# A minibinder against an acidic helix

An aspartate flanked by glutamates sits at the centre of this site on a hypothetical protein from Bacillota. Facing it is a helical minibinder of 93 residues. All structures here are computed, so read every binding effect as a prediction rather than a measurement.

Target: MENQDQTIKTENEQIIPKIKPKKRKKKTVSDIELQIKELQKKKEELILKSKADIGDFILSTLSKNDISIESIEENKELFYDELETLLNANSQNFSELLK

Starting binder: HVEEKIAELLRRLQVLIRAAKALLGRARKPRNRFILQRLIHNAQMARQNAAQLGAEAETPEEKEKVYKDGARQLKRKENIYRKALAAVEAEEQ

Backbone model:
């Protein structure tokens, strides 16, 4: 039972009749460790999604200018060197815009 | 110690810049000429950026990390430029 354990969760909920209603069960160290692990996994997923979104934006912008993924892969080292040089040259603009 | 490594890598980059300029003077294929021009420009920018390493570091630990990261980056660039020069030289023969 419970307690008005929140029905705001979208899941079904249930109660126990023989046991006095318990306040929210104290979390064990093991329960807290599982929560931390799940939050870390979620964080990693969000970071991966952000990286993919940035990559998609860059590649789509290049594609609109007739620069294919295949041409990038064929010249990967030169492409990354050129991109790094461009990003370094504009780092102050990015820094100021992203304050 | 790491400052000496950076200084050596910068000397190697200067050698590559001079080799790229010499090859540019005799290269005929437009794509190879463009690659050499970009290599020269990007290598010169890397040398300028390396001259600023550590200027904004606030602690000795930050300075050491910046120098180590900078040396690793310069080494990677040296390898890229050396390979590109060799490929252009082979193609221009």
């Amino acid at each position: 039972m419970e307690n008005q354990d929140q029905t705001i969760k979208t899941e079904n909920e249930q109660i126990i009749p023989k046991i006095k209603p318990k306040k929210r069960k104290k979390k064990t160290v093991s329960d807290i460790e599982l929560q931390i692990k799940e939050l870390q996994k979620k964080k990693e997923e969000l970071i991966l999604k952000s990286k993919a979104d940035i990559g998609d934006f860059i590649l789509s912008t290049l594609s609109k200018n007739d620069i294919s993924i295949e041409s990038i892969e064929e010249n990967k080292e030169l492409f990354y060197d050129e991109l790094e040089t461009l990003l370094n040259a504009n780092s102050q603009n990015f820094s100021e815009l992203l304050k | 110690h790491v400052e000496e490594k950076i200084a050596e890598l910068l000397r190697r980059l200067q050698v590559l810049i001079r080799a790229a300029k010499a090859l540019l003077g005799r290269a005929r294929k437009p794509r190879n000429r463009f690659i050499l021009q970009r290599l020269i420009h990007n290598a010169q920018m890397a040398r300028q950026n390396a001259a600023q390493l550590g200027a904004e570091a606030e602690t000795p630990e930050e300075k050491e990390k910046v120098y180590k990261d900078g040396a690793r980056q310069l080494k990677r660039k040296e390898n890229i430029y050396r390979k590109a020069l060799a490929a252009v030289e082979a193609e221009e023969q």

From binder helix 2, Arg31, Arg38, Asn42 and Met45 meet target Asn75, Asp81, Glu82 and Thr85. From binder helix 3, Arg76, Lys77, Ile80, Tyr81 and Lys83 meet target Glu77, Asp81 and Glu84.

Each variant makes substitutions in the incumbent, the best binder so far. They carry forward only if the variant replaces it.

## The acidic helix and its neighbouring loop

Q: How would R31D/R76E/I80N change the binder's engagement with the target?

A: Predicted engagement weakens greatly. In the incumbent, Arg31 hydrogen-bonds to target Asn75, Arg76 forms a salt bridge with target Glu84, and Ile80 rests against target Glu77. The variant cannot be placed reliably, plausibly because two positive charges turn negative opposite an acidic surface.

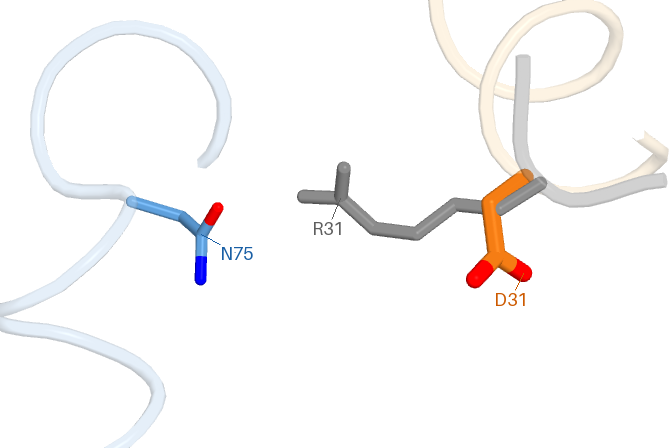
R31D overlaid on the incumbent's pose near target Asn75, with the old side chain gray, the new one orange and target residues blue. The close-ups each come from a single predicted structure, whose polar contacts are dashed; the text follows the consensus of the predictions, so the two can differ.

Q: Does A43S/K77D strengthen the binder's hold?

A: Yes, predicted binding improves, and this becomes the incumbent. Binder position 43 makes no lasting contact either way, while Asp77 gives up lysine's salt bridges to target Asp81 and Glu84 and sits near Asp81's like charge. Binder Tyr81 also loses hold of target Asp81. Compensation may come from binder Arg72, which now pairs with target Glu84, and binder Arg76, which settles against target Glu77 and Tyr80. Neither substitution can be credited alone.

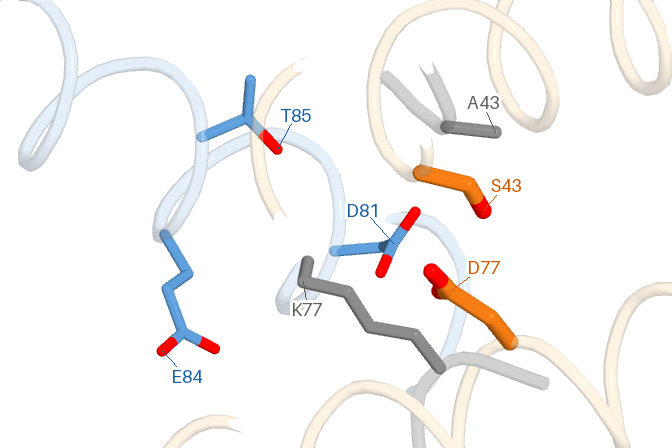
K77D and A43S, with target Asp81, Glu84 and Thr85.

Q: Is the R38Y/R72N version a better binder than the incumbent?

A: No, it is predicted to be far poorer. Binder Arg38 and Arg72 form salt bridges with target Glu82 and Glu84, respectively. Neutral tyrosine and asparagine cannot, so each contacting helix probably loses an anchor, and no dependable binding arrangement emerges.

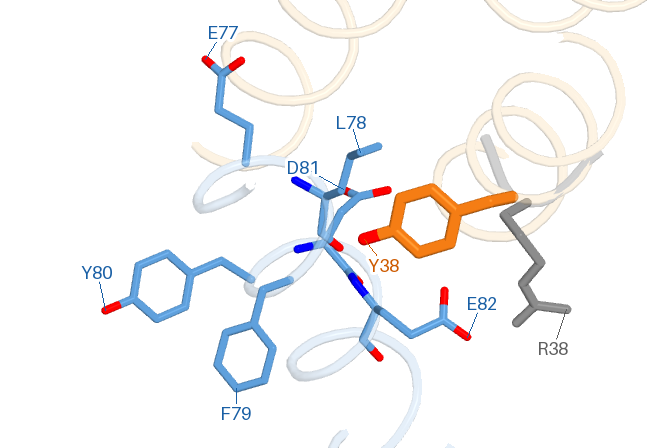
R38Y overlaid on the incumbent's pose, with target Leu78, Asp81 and Glu82.

Q: Say we engineer in R72G/R76F/D77Y. Gain, loss or no real change?

A: A large predicted loss. Binder Arg76 lies along target Glu77, Tyr80 and Asp81 and pairs with both Asp81 and Glu84, sharing the latter with binder Arg72. The variant's placement is uncertain, but losing both arginines likely outweighs any relief from removing binder Asp77's charge.

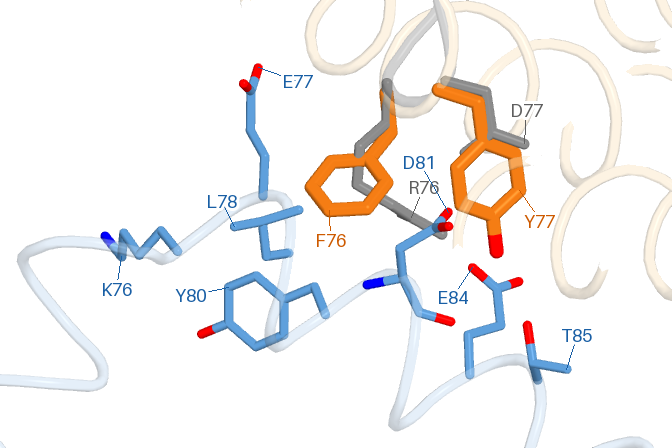
R76F and D77Y overlaid on the incumbent's pose, with target Tyr80, Asp81 and Glu84.

Q: Would R31P/R38M/M45I outcompete the incumbent for the target?

A: No, it is expected to lose badly. Along binder helix 2, Arg31 grazes target Asn75 and Leu78, Arg38 pairs with target Glu82, and Met45 leans on target Thr85. The new contacts are unresolved. Methionine cannot keep the salt bridge, and proline and branched isoleucine may also strain the helix.

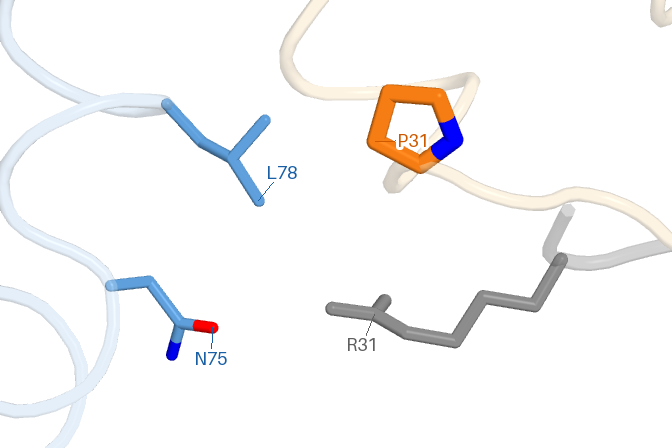
R31P overlaid on the incumbent's pose, with target Asn75 and Leu78.

Q: Does R72A/R76K/K83I retain less affinity than the incumbent?

A: Yes, predicted affinity drops sharply. Binder Arg72 and Lys83 supply salt bridges to target Glu84 and Glu77 that alanine and isoleucine cannot make. Lysine at 76 keeps the charge but lacks arginine's broad guanidinium group, which suits spanning two acids. Without a trustworthy pose, any of these could be responsible.

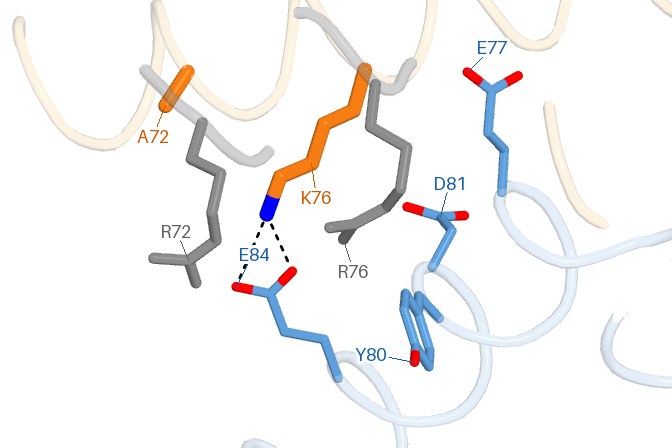
R76K and R72A, with target Glu77, Tyr80, Asp81 and Glu84.

## Around target Asn88 and Asp81

Q: How would R47Y/N49Q/K75E change engagement?

A: Predicted engagement stays about the same, so the incumbent remains. Binder Asn49 only brushes target Asn88, whereas the longer glutamine hydrogen-bonds to it and lies against it. Binder positions 47 and 75 have no consistent partner before or after. An added contact at the rim need not improve a design.

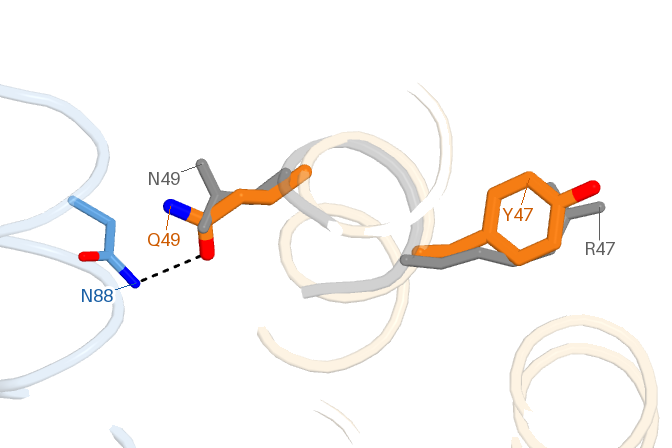
N49Q and R47Y, with target Asn88.

Q: Does N42M/Q73Y/N79D tighten the binder's grip?

A: No, modelled binding is much weaker. Binder Asn42 hydrogen-bonds to target Asp81 and Glu82, and binder Asn79 to target Glu77, while binder Gln73 skims the surface. No clear pose results. Methionine and aspartate side chains cannot donate those bonds, which may explain the loss, and tyrosine may add crowding.

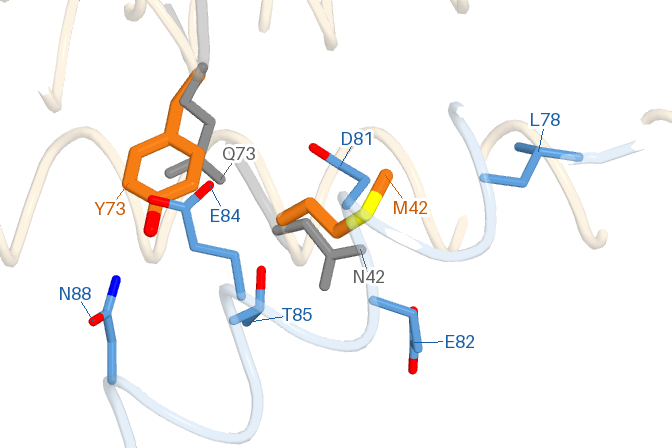
N42M and Q73Y overlaid on the incumbent's pose, with target Asp81, Glu82, Glu84 and Thr85.

Q: Is R47Y/P60L/D77K a better binder than the incumbent?

A: No, it is computed to be much poorer. Restoring binder Lys77 removes a like charge beside target Asp81, and binder Arg47 and Pro60 have no regular target contacts to lose. Yet the variant finds no convincing fit, and the contacts do not explain why.

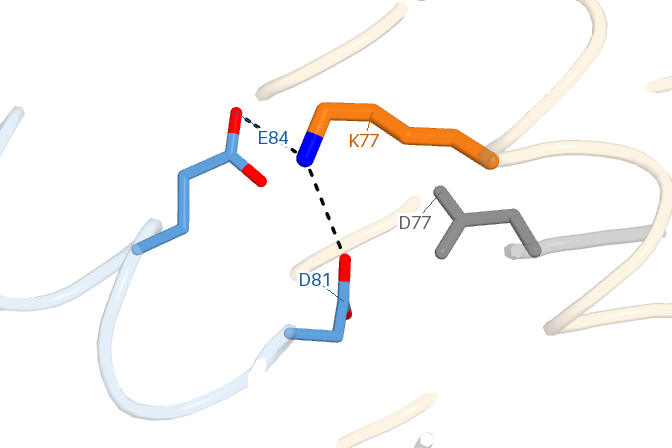
D77K, with target Asp81 and Glu84.

Q: Say we introduce V15E/R18A/D77K. Gain, loss or no real change?

A: A large predicted gain, making this the incumbent. Binder Lys77 replaces the like-charge pairing at target Asp81 with a salt bridge. Binder Gln73 now rests on target Glu84, although binder Asp69 also comes near that acid. Positions 15 and 18, in binder helix 1, make no sustained contact. Since D77K also appears in the previous variant, its salt bridge cannot be the whole explanation, and the accompanying substitutions seem to matter.

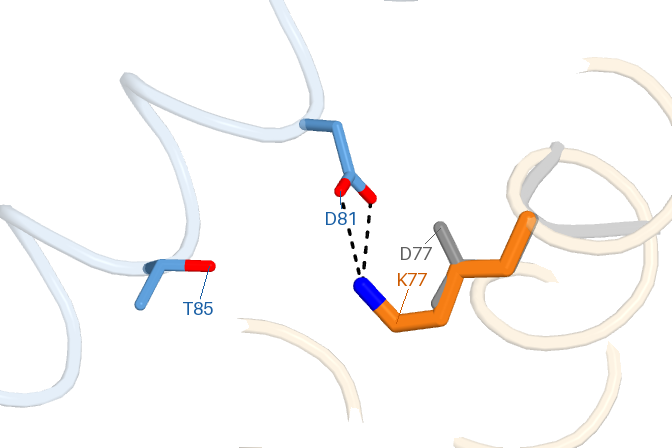
D77K, with target Asp81 and Thr85.

## Binder helix 3 opposite target Glu84

Q: Would R72N/R76W outcompete the incumbent?

A: No, it is predicted to fall far behind. Binder Asn72 lets go of target Glu84. Binder Trp76 still covers target Glu77 and Tyr80 but lacks arginine's salt bridges to Asp81 and Glu84. Bulk apparently cannot stand in for charge, even with a new hydrogen bond from binder Gln73 to target Glu84.

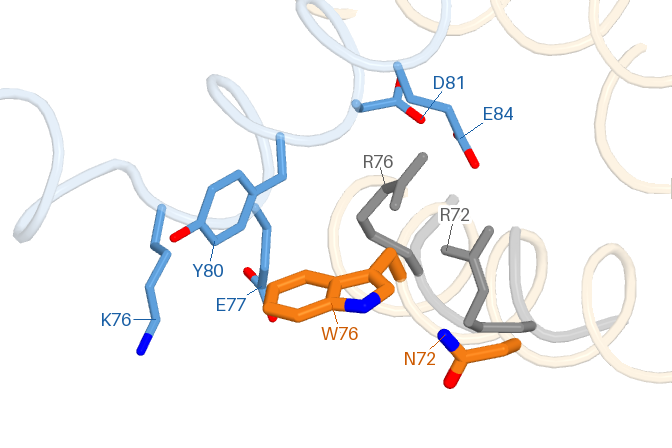
R76W and R72N, with target Glu77, Tyr80, Asp81 and Glu84.

Q: Does R38K/L39H/R76H retain less affinity than the incumbent?

A: Yes, far less is predicted. Binder Lys38 preserves the salt bridge to target Glu82, and binder position 39 still just grazes target Asp81. Binder His76 touches target Glu77 and Asp81 and hydrogen-bonds to Glu77's backbone, but loses both salt bridges, plausibly the main cost. Binder Asn79's hydrogen bond to target Glu77 also disappears.

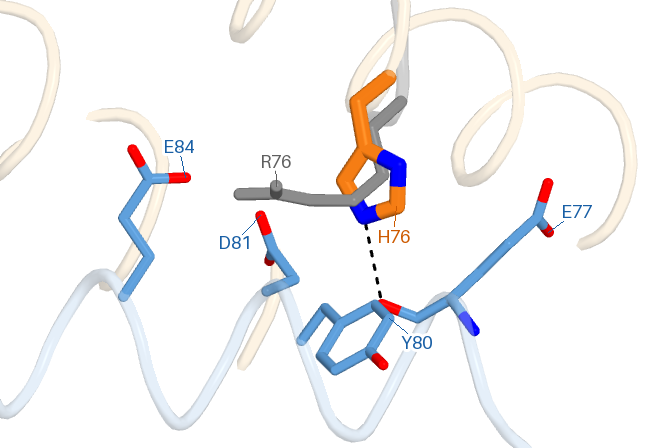
R76H, with target Glu77, Tyr80, Asp81 and Glu84.

Q: How would N42E/Q73D/R76V alter engagement?

A: Modelled engagement weakens severely. Acids replace binder Asn42, which bonds to target Asp81 and Glu82, and binder Gln73, which rests on target Glu84. Valine meanwhile removes binder Arg76's charge and reach. Repulsion is a reasonable explanation for the lack of a well-defined complex.

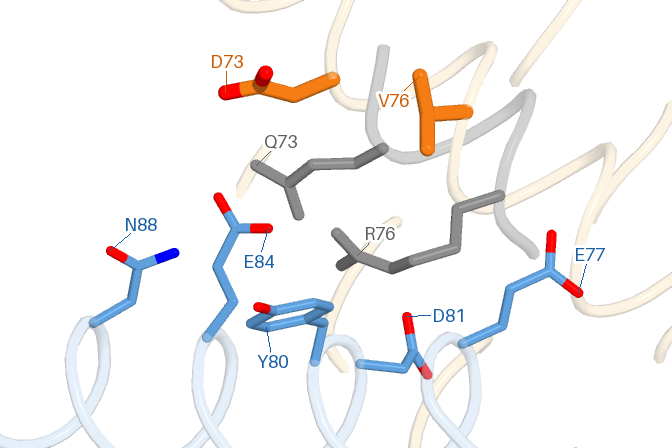
R76V and Q73D overlaid on the incumbent's pose, with target Tyr80, Asp81 and Glu84.

Q: Does R72E/R76M strengthen the hold on the target?

A: No, predicted binding gets weaker. Binder Glu72 disengages from target Glu84, and binder Met76 lies against target Tyr80 and Asp81 without salt bridges. Binder Asn42 and Gln73 gain hydrogen bonds to target Thr85 and Glu84, respectively. These, with methionine's flexible, arginine-like stem, may cushion the loss.

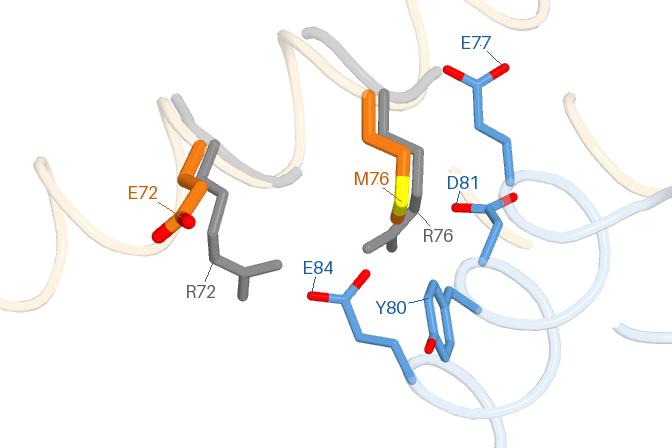
R76M and R72E, with target Glu77, Tyr80, Asp81 and Glu84.

Q: Is the N49H/R72K/Q73R version better than the incumbent?

A: No, it is expected to bind far more poorly. Binder His49 gains a hydrogen bond to target Asn88, and binder Arg73 a salt bridge to target Glu84. However, binder Lys72 loses that glutamate, and binder Arg76 loses target Asp81. The new contacts may disturb a more useful arrangement.

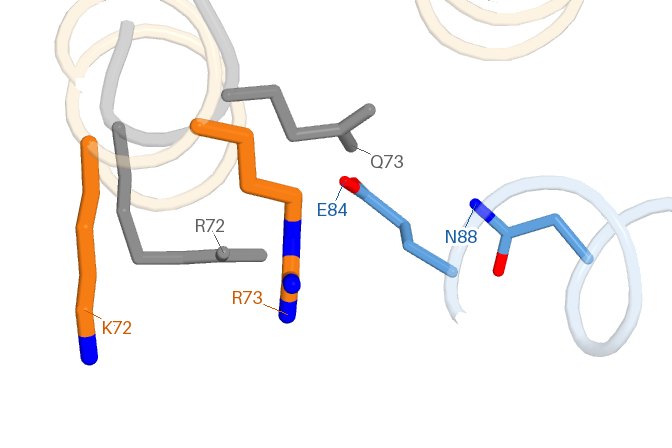
Q73R and R72K, with target Glu84 and Asn88.

## Across binder helices 2 and 3

Q: Suppose we make R31K/I40L/Q73K. Gain, loss or no real change?

A: A steep predicted loss. Binder Arg31 hydrogen-bonds to target Asn75, binder Gln73 meets target Glu84, and binder Ile40 has no stable target partner. The variant's position is uncertain, and the old contacts hardly explain so large an effect. Extra positive charge is evidently no guarantee.

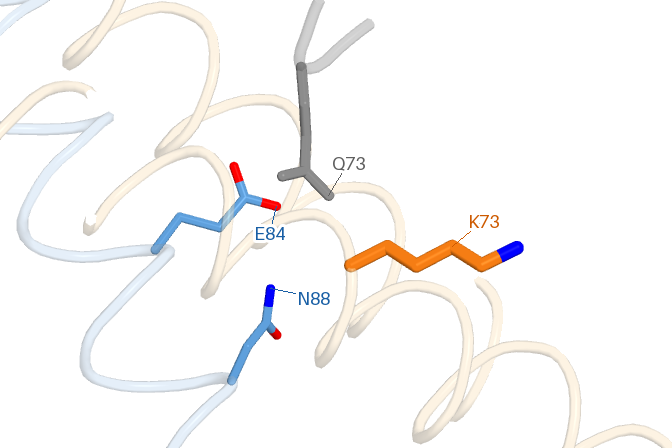
Q73K overlaid on the incumbent's pose, with target Glu84 and Asn88.

Q: Would R76A/K77L/K83E beat the incumbent to the target?

A: No, it is expected to lose by a wide margin. Together, binder Arg76, Lys77 and Lys83 form salt bridges with target Glu77, Asp81 and Glu84. Removing two charges and reversing the third probably strips helix 3 of much of its attraction, and no reliable pose remains.

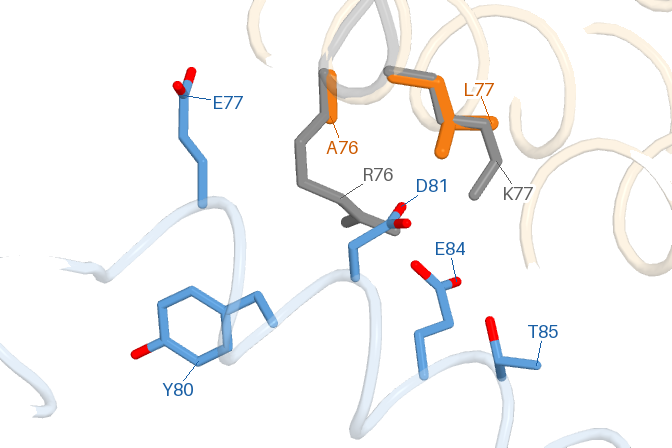
R76A and K77L overlaid on the incumbent's pose, with target Glu77, Asp81 and Glu84.

Q: Does D69K/Q73H/K77Y keep less affinity than the incumbent?

A: Yes, computed affinity is much lower. Binder Lys69 should ease repulsion near target Glu84, but rings replace binder Gln73 against that glutamate and binder Lys77 at target Asp81. The new contacts cannot be established, though crowding and the lost salt bridge are possible causes.

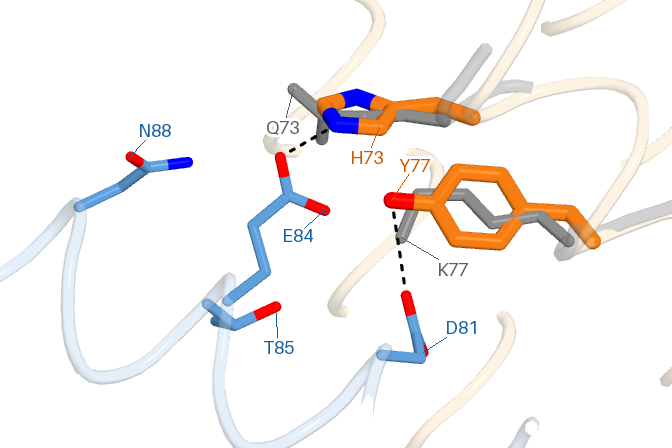
Q73H and K77Y, with target Asp81, Glu84, Thr85 and Asn88.

Q: How would I35W/L39N/K77Y affect engagement?

A: Predicted engagement falls steeply. Binder Ile35 nestles against target Leu78, while binder Leu39 brushes target Asp81 and binder Lys77 pairs with it. The variant has no settled fit. Tryptophan may be too large for the hydrophobic contact, and tyrosine cannot supply the salt bridge.

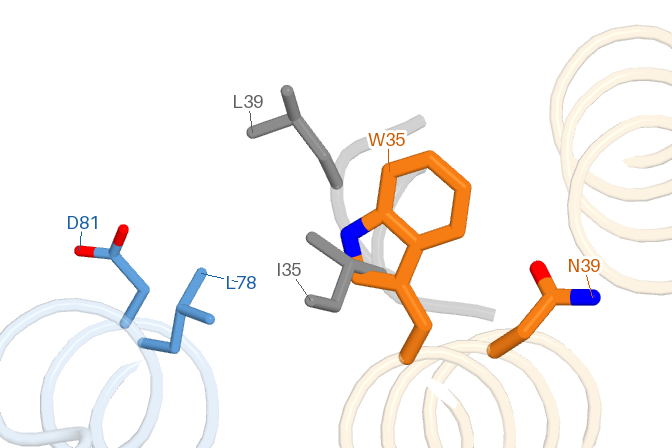
I35W and L39N, with target Leu78 and Asp81.

## The whole interface

The best design is the V15E/R18A/D77K variant, predicted to bind far better than the start. Because position 77 returns to lysine, its net substitutions are V15E/R18A/A43S. None steadily touches the target, so their benefit is presumably indirect.

Final binder: HVEEKIAELLRRLQELIAAAKALLGRARKPRNRFILQRLIHNSQMARQNAAQLGAEAETPEEKEKVYKDGARQLKRKENIYRKALAAVEAEEQ

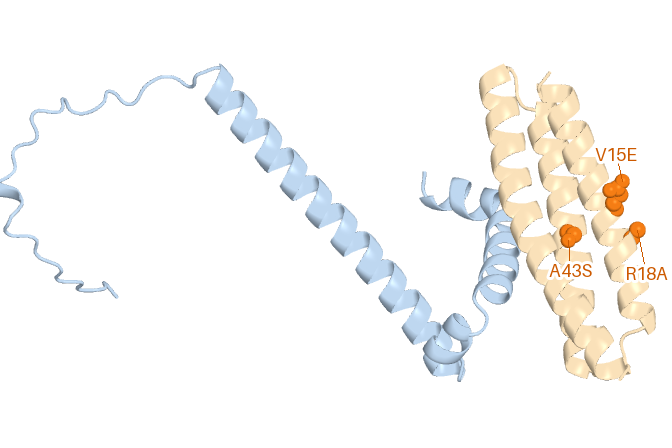
The final complex, with the target pale blue, the binder pale orange and side chains that differ from the start as orange spheres.

The predictions favor well-placed positive side chains along the target's acids. On binder helix 3, that means Arg76 spanning target Asp81 and Glu84, Arg72 at Glu84, Lys77 at Asp81 and Lys83 at Glu77. On helix 2, binder Arg38 meets target Glu82.

They also favor keeping hydrogen-bond donors: binder Asn42 for target Asp81 and Glu82, Asn79 for target Glu77, and Arg31 for target Asn75. Medium-sized hydrophobic side chains complete the face, with binder Ile35 and Ile80 against target Leu78 and binder Met45 against target Thr85.

Because substitutions come in groups, each preference is an inference. Overall, the predictions argue against replacing binder Arg72 or Arg76, even with lysine, against putting rings or charges in place of binder Gln73, and against trading central salt bridges for bulk or for contacts at the rim.